The target is a CBS domain-containing protein from Pseudonocardia.

Target sequence: MRVQDVMRRAGTVEAGMPIPTASAVLAARGDEVAPVADSSGRLVGVVTRGDLAGPVLPNGWQLELDPEAVVAAVMTHRPVVVRPGDDLGAVVSLMRTRALPAVAVGDGARVVGVLLLADAARAVDPVGR

Starting nanobody, numbered sequentially rather than by an antibody scheme: QVQLQESGGGLEQAGDSLRLSCAASGLTFSDSNMGWFRQAPGKEREFVAYIKWSGAVKYYTNSVKGRFTISRDNAKNTVYLQMNSLKPEDTAVYYCARTHQGTDPFYPSVYDYWGQGTQVTVSS

A model of the two together, with the target as the first chain:
């Protein structure tokens, strides 16, 4: 199996985008995850809807959020990039060894998708997960 | 080899302040989300505070909000817990822990590395 057989295709969001705006963009697209680009279009991270929403807090617990926080504040930064044609088993091993929940998928100079460890692990080893 | 080492625990009186430190080595600290947990005798390990790698997002449990402050210094690979207005119920072993990412950082199971713990004892 190859990375491209399991990866998710998703449009980018900007690193400087306000968190509520990015959450709305992902929801409107039906995307659970997006690559994150800087103002020059360079890949700088990966972000999920969960990252943008945060966890549901029990009553009375406190969140301190920087009021100017943007996608960059909650994204996985410095994402590992793999190729669509890479061997899926090898990439799963890398992701487990480095505890990476997601990696970006690139085709030359452009991002073409995101690979989630949950999806990849299910595909290569459903018993020994 | 990853190591997390807590320090700064001790014996205090109610109302006192104490600062815990957790020094990290063998990991990329600037990519790490950090949490503090505590465990009193006979009780389960419970969440205290959490800080994302960026420092922009922090969570506190109800019992410590307004009294404890989590912070980090990425240049020193260190996370801190400033503990003000200590109460006897704060008596516990305090653990620091690391996760790369978690949609729910309040559970010990999402953390992949743990410190050995430091004892904090608060007398009335």
């Amino acid at each position: 199996m190859r990375v491209q057989d399991v990866m998710r295709r998703a449009g980018t969001v900007e690193a400087g985008m306000p968190i509520p705006t990015a959450s709305a963009v992902l929801a409107a697209r039906g995307d659970e995850v997006a690559p994150v680009a800087d103002s020059s279009g360079r890949l700088v991270g990966v972000v999920t809807r969960g990252d943008l929403a945060g966890p549901v807090l029990p009553n009375g617990w406190q969140l301190e959020l920087d009021p100017e926080a943007v996608v960059a504040a909650v994204m996985t930064h410095r994402p590992v990039v793999v190729r669509p044609g890479d061997d899926l088993g090898a990439v799963v091993s890398l992701m487990r060894t480095r505890a990476l929940p997601a990696v970006a998928v690139g085709d030359g100079a452009r991002v073409v998708g995101v690979l989630l460890l949950a999806d990849a692990a299910r595909a290569v080893d459903p018993v020994g997960r | 080899q990853v190591q997390l080492q807590e320090s700064g625990g001790g014996l205090e009186q109610a109302g006192d302040s104490l600062r815990l430190s957790c020094a990290a080595s063998g990991l990329t600290f600037s990519d790490s989300n950090m949490g503090w947990f505590r465990q009193a005798p006979g009780k389960e390990r419970e969440f205290v505070a959490y800080i994302k790698w960026s420092g922009a997002v922090k969570y506190y449990t109800n019992s410590v909000k307004g009294r404890f402050t989590i912070s980090r210094d990425n240049a020193k690979n260190t996370v801190y817990l400033q503990m003000n207005s200590l109460k006897p119920e704060d008596t516990a072993v305090y653990y620091c822990a690391r996760t790369h990412q978690g949609t729910d950082p309040f559970y010990p199971s999402v953390y992949d590395y743990w410190g050995q713990g430091t004892q904090v004892t608060v007398s009335s």

All structures and binding effects described here are computed predictions, not measurements.

## Step 1: CDR1 and CDR3

With Ser32Tyr, Gly102Tyr and Phe106Gly together, predicted binding is weaker, so the starting nanobody remains the working design. Ser32 and Gly102 have no stable target contacts, whereas Phe106 rests against the target's Pro55, Leu57 and Trp61. The variant cannot be placed reliably. Uncovering that hydrophobic patch is a plausible cause, though the mutations are not separated here.

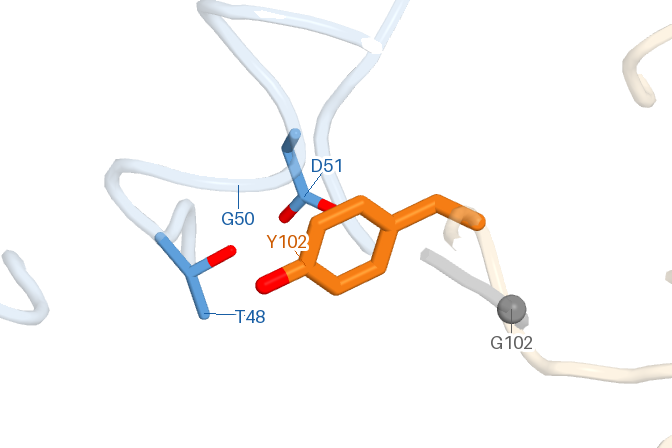
Gly102Tyr near target Thr48, Gly50 and Asp51, overlaid on the earlier pose, with the old side chain gray, the new one orange and the target blue. Each close-up shows one of several predicted models, with close polar atoms joined by dashes; the text goes by what most predictions agree on, which may be fewer bonds.

## Step 2: CDR2 and CDR3

Ala56Pro, Thr103Asp and Phe106Thr bring a large predicted loss and are dropped. No dependable binding mode emerges. Ala56 forms a backbone hydrogen bond with target Asp66, which proline, with its constrained backbone and no amide hydrogen, could disturb. Threonine also offers much less hydrophobic surface than Phe106, while Thr103 has no lasting contact to lose.

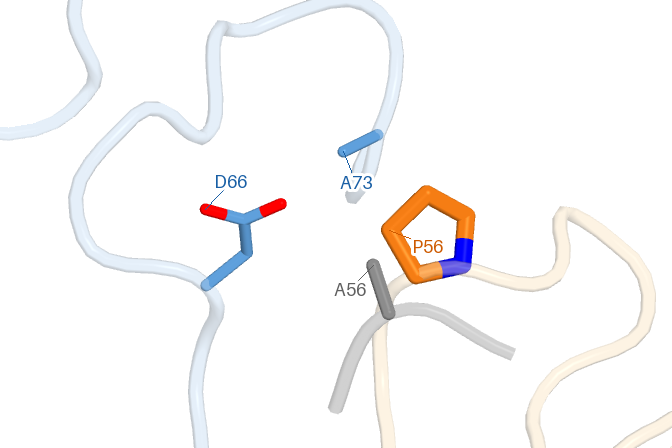
Ala56Pro beside target Asp66 and Ala73.

## Step 3: CDR1 and CDR2

A variant carrying Ser30Arg, Asp31Gly and Ser54Val is expected to be a much weaker binder and is discarded. In the working design, Ser30 grazes target His77, Asp31 hydrogen-bonds to it, and Ser54 bonds to the backbone of target Ala73. The variant's position is uncertain, but removing the polar groups at 31 and 54 may cost those bonds.

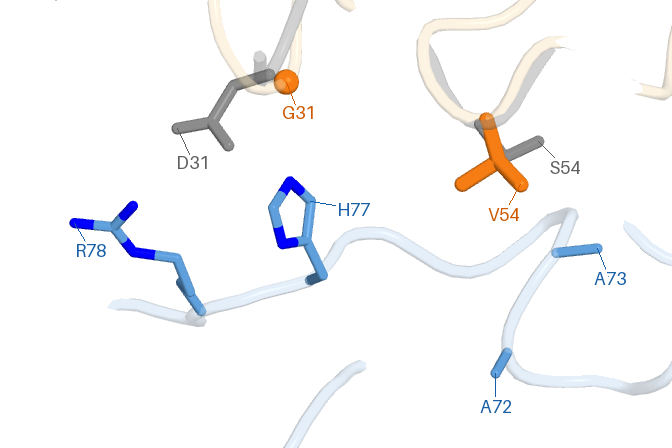
Ser54Val and Asp31Gly overlaid on the earlier pose, with target Ala72, Ala73, His77 and Arg78.

## Step 4: Position 102

Gly102Tyr alone is predicted to be tolerated, with essentially no change, and is not adopted. Glycine makes no stable contact, while the new ring lies against target Pro101. There is evidently room for an aromatic residue, but an added contact does not guarantee a gain.

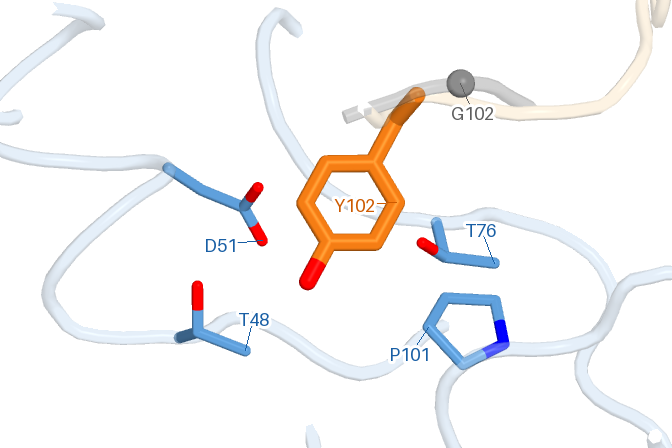
Gly102Tyr with target Asp51, Thr76 and Pro101, the old binder overlaid on the new pose.

## Step 5: Positions 28, 102 and 107

Combining Thr28Ile, Gly102Tyr and Tyr107Gln gives a predicted gain, and this becomes the working design. Tyr102 now meets both Thr76 and Pro101 of the target, and the nanobody's Thr61 gains a hydrogen bond to target Trp61. Positions 28 and 107 have no steady contact before or after. Since Tyr102 alone is neutral, one or both may help indirectly, perhaps through loop shape.

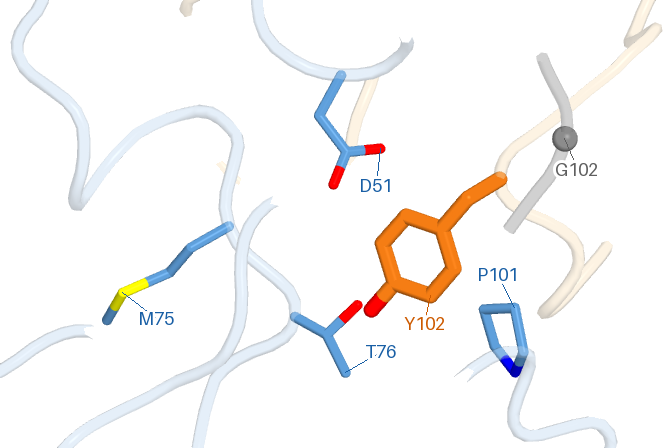
Gly102Tyr among target Met75, Thr76 and Pro101.

## Step 6: Position 58

Lys58Tyr is predicted to be severely damaging and is rejected. Lys58 lies along target Glu64, and their backbones hydrogen-bond as neighboring strands do. No convincing complex forms with tyrosine. A bulky ring may upset this pairing, and it removes a positive charge beside an acidic residue.

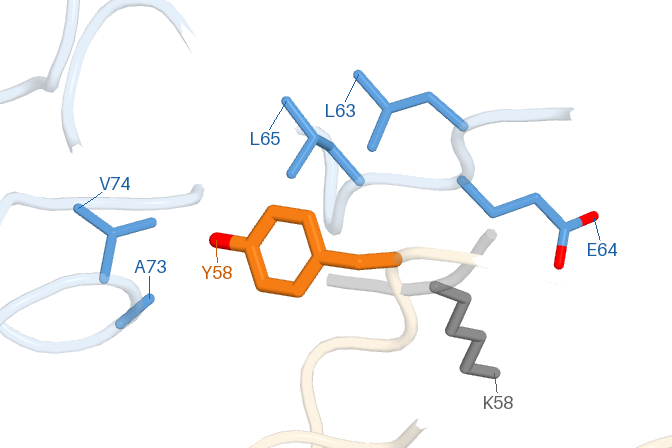
Lys58Tyr near target Leu63, Glu64 and Leu65.

## Step 7: Position 106

Phe106Gly by itself is a predicted loss, and phenylalanine stays. Glycine has no side chain to cover the target's Pro55, Leu57 and Trp61, and the binding mode becomes unclear. This supports the idea that the same mutation contributes to the loss in step 1.

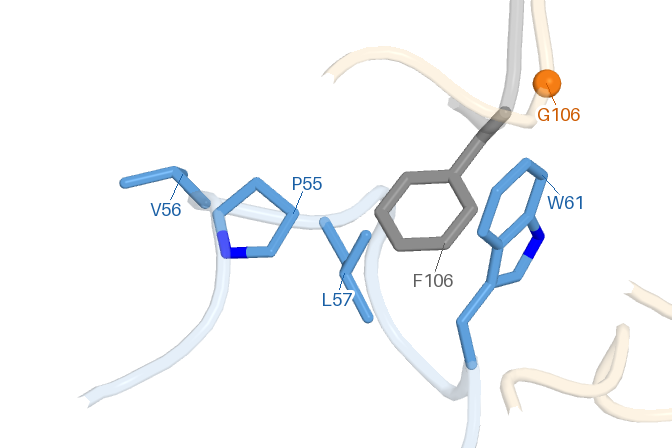
Phe106Gly facing target Pro55, Leu57 and Trp61.

## Step 8: Position 53

Predicted binding is weaker with Trp53Arg, which is set aside. The CDR2 tryptophan leans against target His77, while the arginine variant has no well-defined placement. A flexible, charged side chain is probably a poor substitute for a broad ring next to histidine.

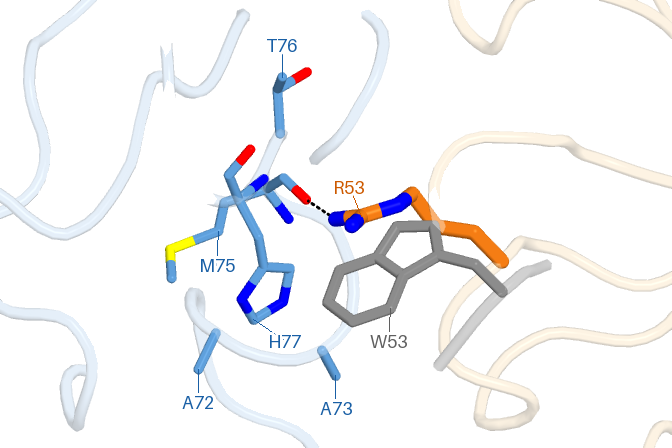
Trp53Arg beside target Met75, Thr76 and His77.

## Step 9: Position 106

Phe106Val causes a large predicted loss and is not kept. The ring's contacts with target Pro55, Leu57 and Trp61 give way to an unresolved interface. Hydrophobicity alone seems insufficient: valine is short and branches next to the backbone, so it may not reach the patch. The contacts do not explain why it fares worse than glycine.

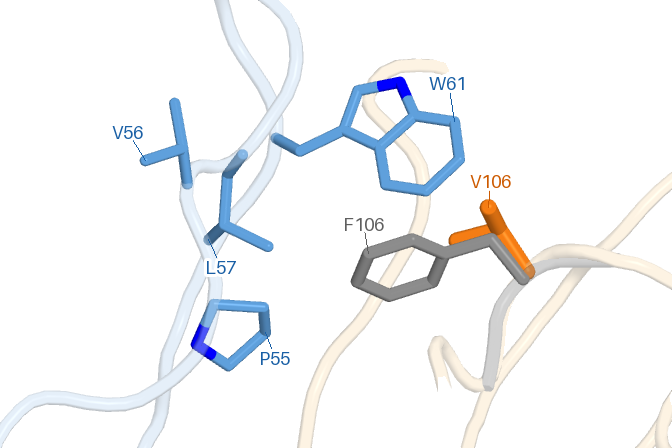
Phe106Val overlaid on the earlier pose, with target Pro55, Leu57 and Trp61.

## Step 10: Position 54

With only Ser54Val, the nanobody is expected to be a far weaker binder, so serine remains. Ser54 sits against target Ala73 and hydrogen-bonds to its backbone. Valine adds bulk and lacks a hydroxyl, which may be why no reliable fit is found. This mutation could by itself account for the loss in step 3.

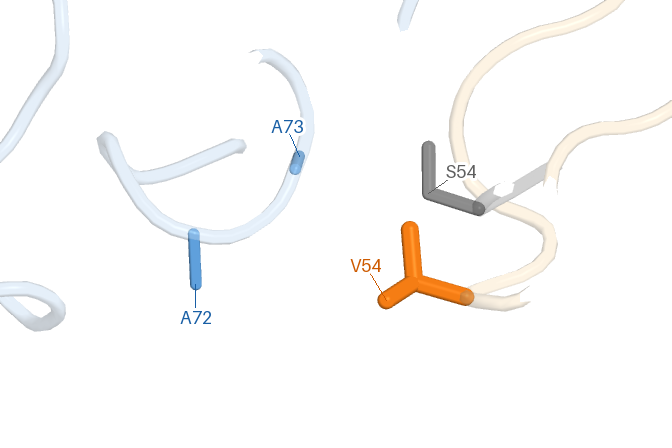
Ser54Val next to target Ala72 and Ala73.

## Step 11: Positions 54, 59 and 100

Ser54Phe, Tyr59Phe and His100Ile are together predicted to be damaging, and none is retained. The variant's contacts cannot be assigned with confidence. Phenylalanine at 59 preserves the ring that meets target Pro55, Leu57 and Leu63, and His100 has no stable contact. Suspicion therefore falls on replacing the small, polar Ser54 beside target Ala73, though it is not isolated here.

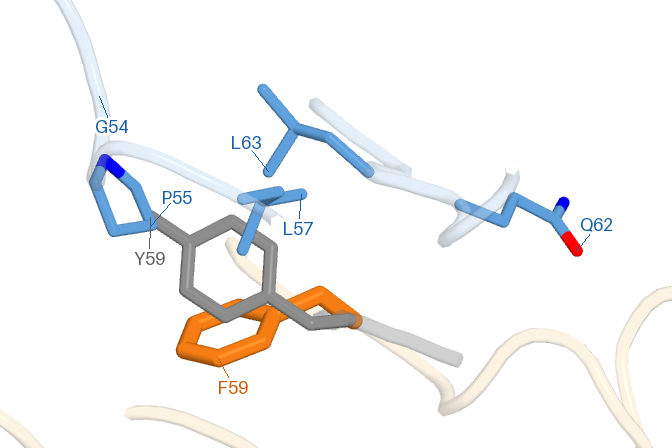
Tyr59Phe among target Pro55, Leu57 and Leu63.

## Step 12: Positions 102 to 104

Tyr102Gly, Thr103Gly and Asp104Pro make predicted binding weaker, leaving the working design unchanged. Tyr102 covers target Thr76 and Pro101, whereas glycine only brushes Thr76. The nanobody's Asp31 also loses its packing against target His77. Positions 103 and 104 stay free of steady contacts, but glycine and proline there may reshape CDR3.

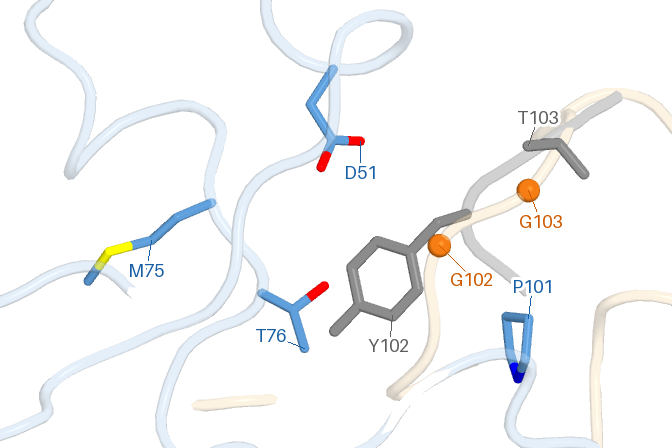
Tyr102Gly and Thr103Gly near target Met75, Thr76 and Pro101.

## Step 13: Position 59

Tyr59Val is predicted to be advantageous and enters the working design. Of tyrosine's target partners, Pro55, Leu57 and Leu63, valine keeps only Leu57, and the hydrogen bond from nanobody Thr61 to target Trp61 disappears. These lost contacts do not explain a gain. Possibly a compact, strand-favoring residue fits more comfortably in this stretch of backbone pairing.

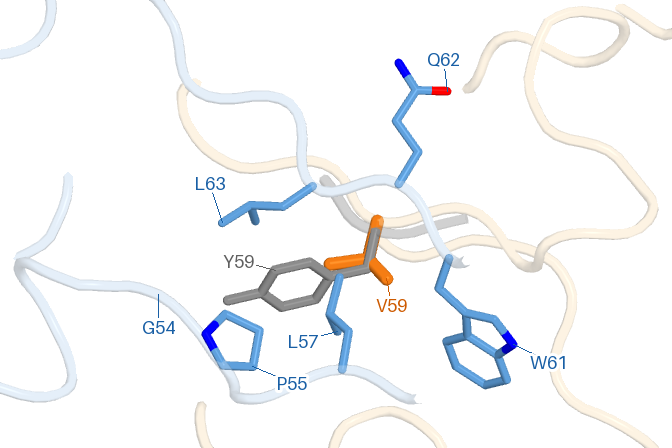
Tyr59Val with target Pro55, Leu57, Trp61 and Leu63.

## Step 14: Positions 30 and 57

Predicted binding is much weaker after Ser30Ile and Val57Ser, and both are dropped. Ser30 only skims target His77, while the nanobody's Val57 nestles against target Leu65. The variant finds no clear position. Serine may break that hydrophobic pairing, but a cost from isoleucine cannot be excluded.

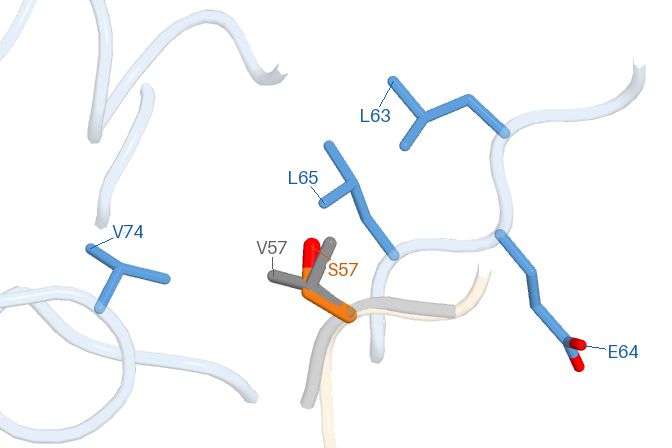
Val57Ser overlaid on the earlier pose, with target Leu63, Leu65 and Val74.

## Step 15: Position 59

Val59Trp produces a large predicted loss, so valine stays. Its contact with target Leu57 is replaced by an uncertain interface. The site accommodates tyrosine and favors valine, suggesting that tryptophan's double ring exceeds the space available.

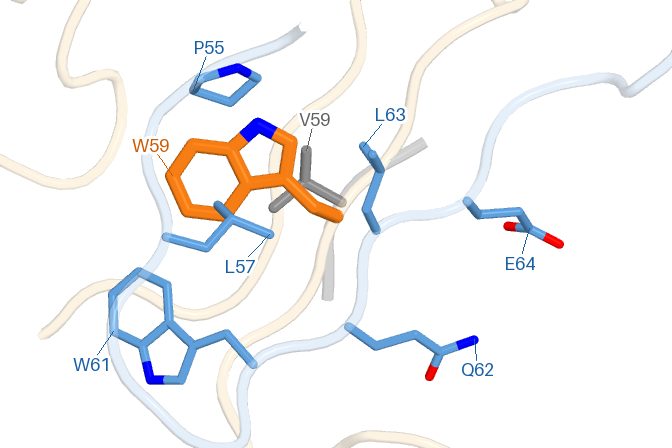
Val59Trp near target Leu57, Trp61 and Leu63.

## Step 16: Positions 30 and 106

Adding Ser30Thr and Phe106Leu yields what is expected to be a stronger binder, and both are carried forward. Thr30 touches target His77 as lightly as serine does, and Leu106 keeps phenylalanine's contacts with target Leu57 and Trp61. Leucine reaches farther than valine, which may explain why it can replace the ring. The unchanged contacts do not reveal which mutation supplies the gain.

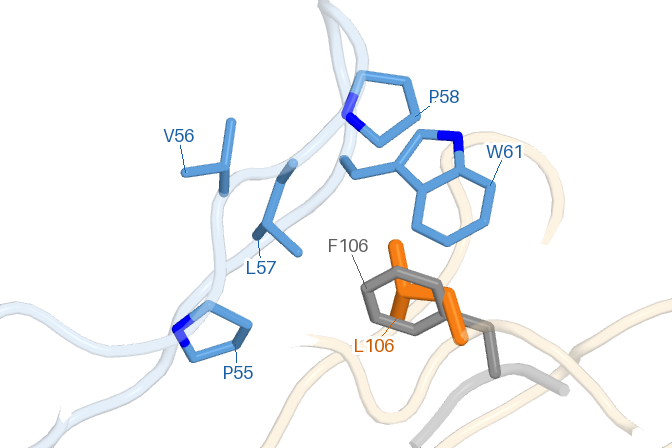
Phe106Leu facing target Pro55, Leu57 and Trp61.

## Step 17: Position 32

Ser32Tyr gives a predicted gain and joins the working design. Neither residue holds a steady target contact. Elsewhere, nanobody Trp53 regains a hydrogen bond to the backbone of target Met75, while nanobody Asp31 loses its bond to target His77. Tyrosine may act by repositioning the neighboring loops. Its presence in step 1 shows how a losing combination can hide a potentially useful mutation.

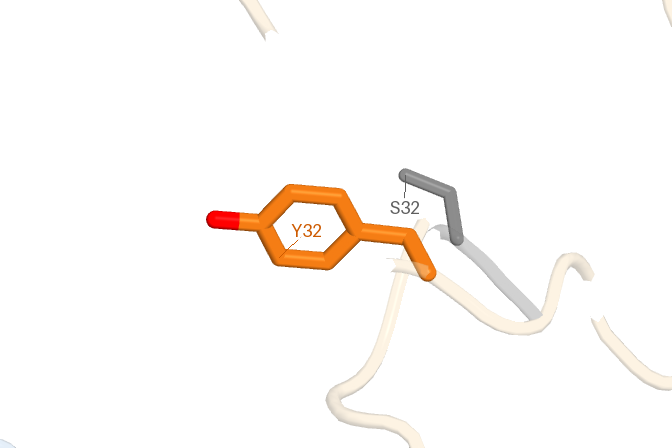
Ser32Tyr, with no target residue close enough to be drawn.

## The resulting design

The best design overall carries Thr28Ile, Ser30Thr, Ser32Tyr, Tyr59Val, Gly102Tyr, Phe106Leu and Tyr107Gln. It is expected to be a much stronger binder than the starting nanobody, and its interface is modelled with confidence.

Final sequence: QVQLQESGGGLEQAGDSLRLSCAASGLIFTDYNMGWFRQAPGKEREFVAYIKWSGAVKVYTNSVKGRFTISRDNAKNTVYLQMNSLKPEDTAVYYCARTHQYTDPLQPSVYDYWGQGTQVTVSS

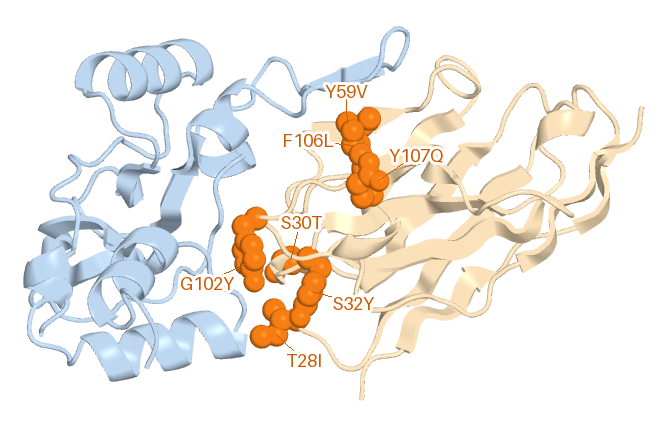
The final complex, with the target pale blue, the nanobody pale orange and side chains that differ from the start as orange spheres.

## What this target wants

The predictions favor an interface built on backbone pairing, with nanobody Ala56, Lys58 and Tyr60 bonded to target Asp66, Glu64 and Gln62, respectively. Along this stretch they favor lysine at 58 and a compact hydrophobic residue at 59. Nearby, nanobody Lys52, Trp53 and Ser54 bond to the backbones of target Val74, Met75 and Ala73, with an aromatic ring preferred at 53 and a small polar side chain at 54.

The target's Leu57 and Trp61 appear to need a hydrophobic residue with enough reach at nanobody position 106, such as leucine or phenylalanine, while framework Phe47 and Thr61 also cover that tryptophan. At the other end, nanobody Tyr102 lies across target Ala99, Leu100 and Pro101. Nanobody Thr30 and Gln101 hydrogen-bond to target His77, and nanobody Asp31 forms a salt bridge with target Arg78. Tyrosine is favored at 32 despite making no stable contact.

The predictions disfavor arginine at 53, valine at 54, tyrosine at 58, tryptophan at 59, and glycine or valine at 106. Proline at 56, serine at 57 and phenylalanine at 54 also warrant caution, although they appear only in combinations.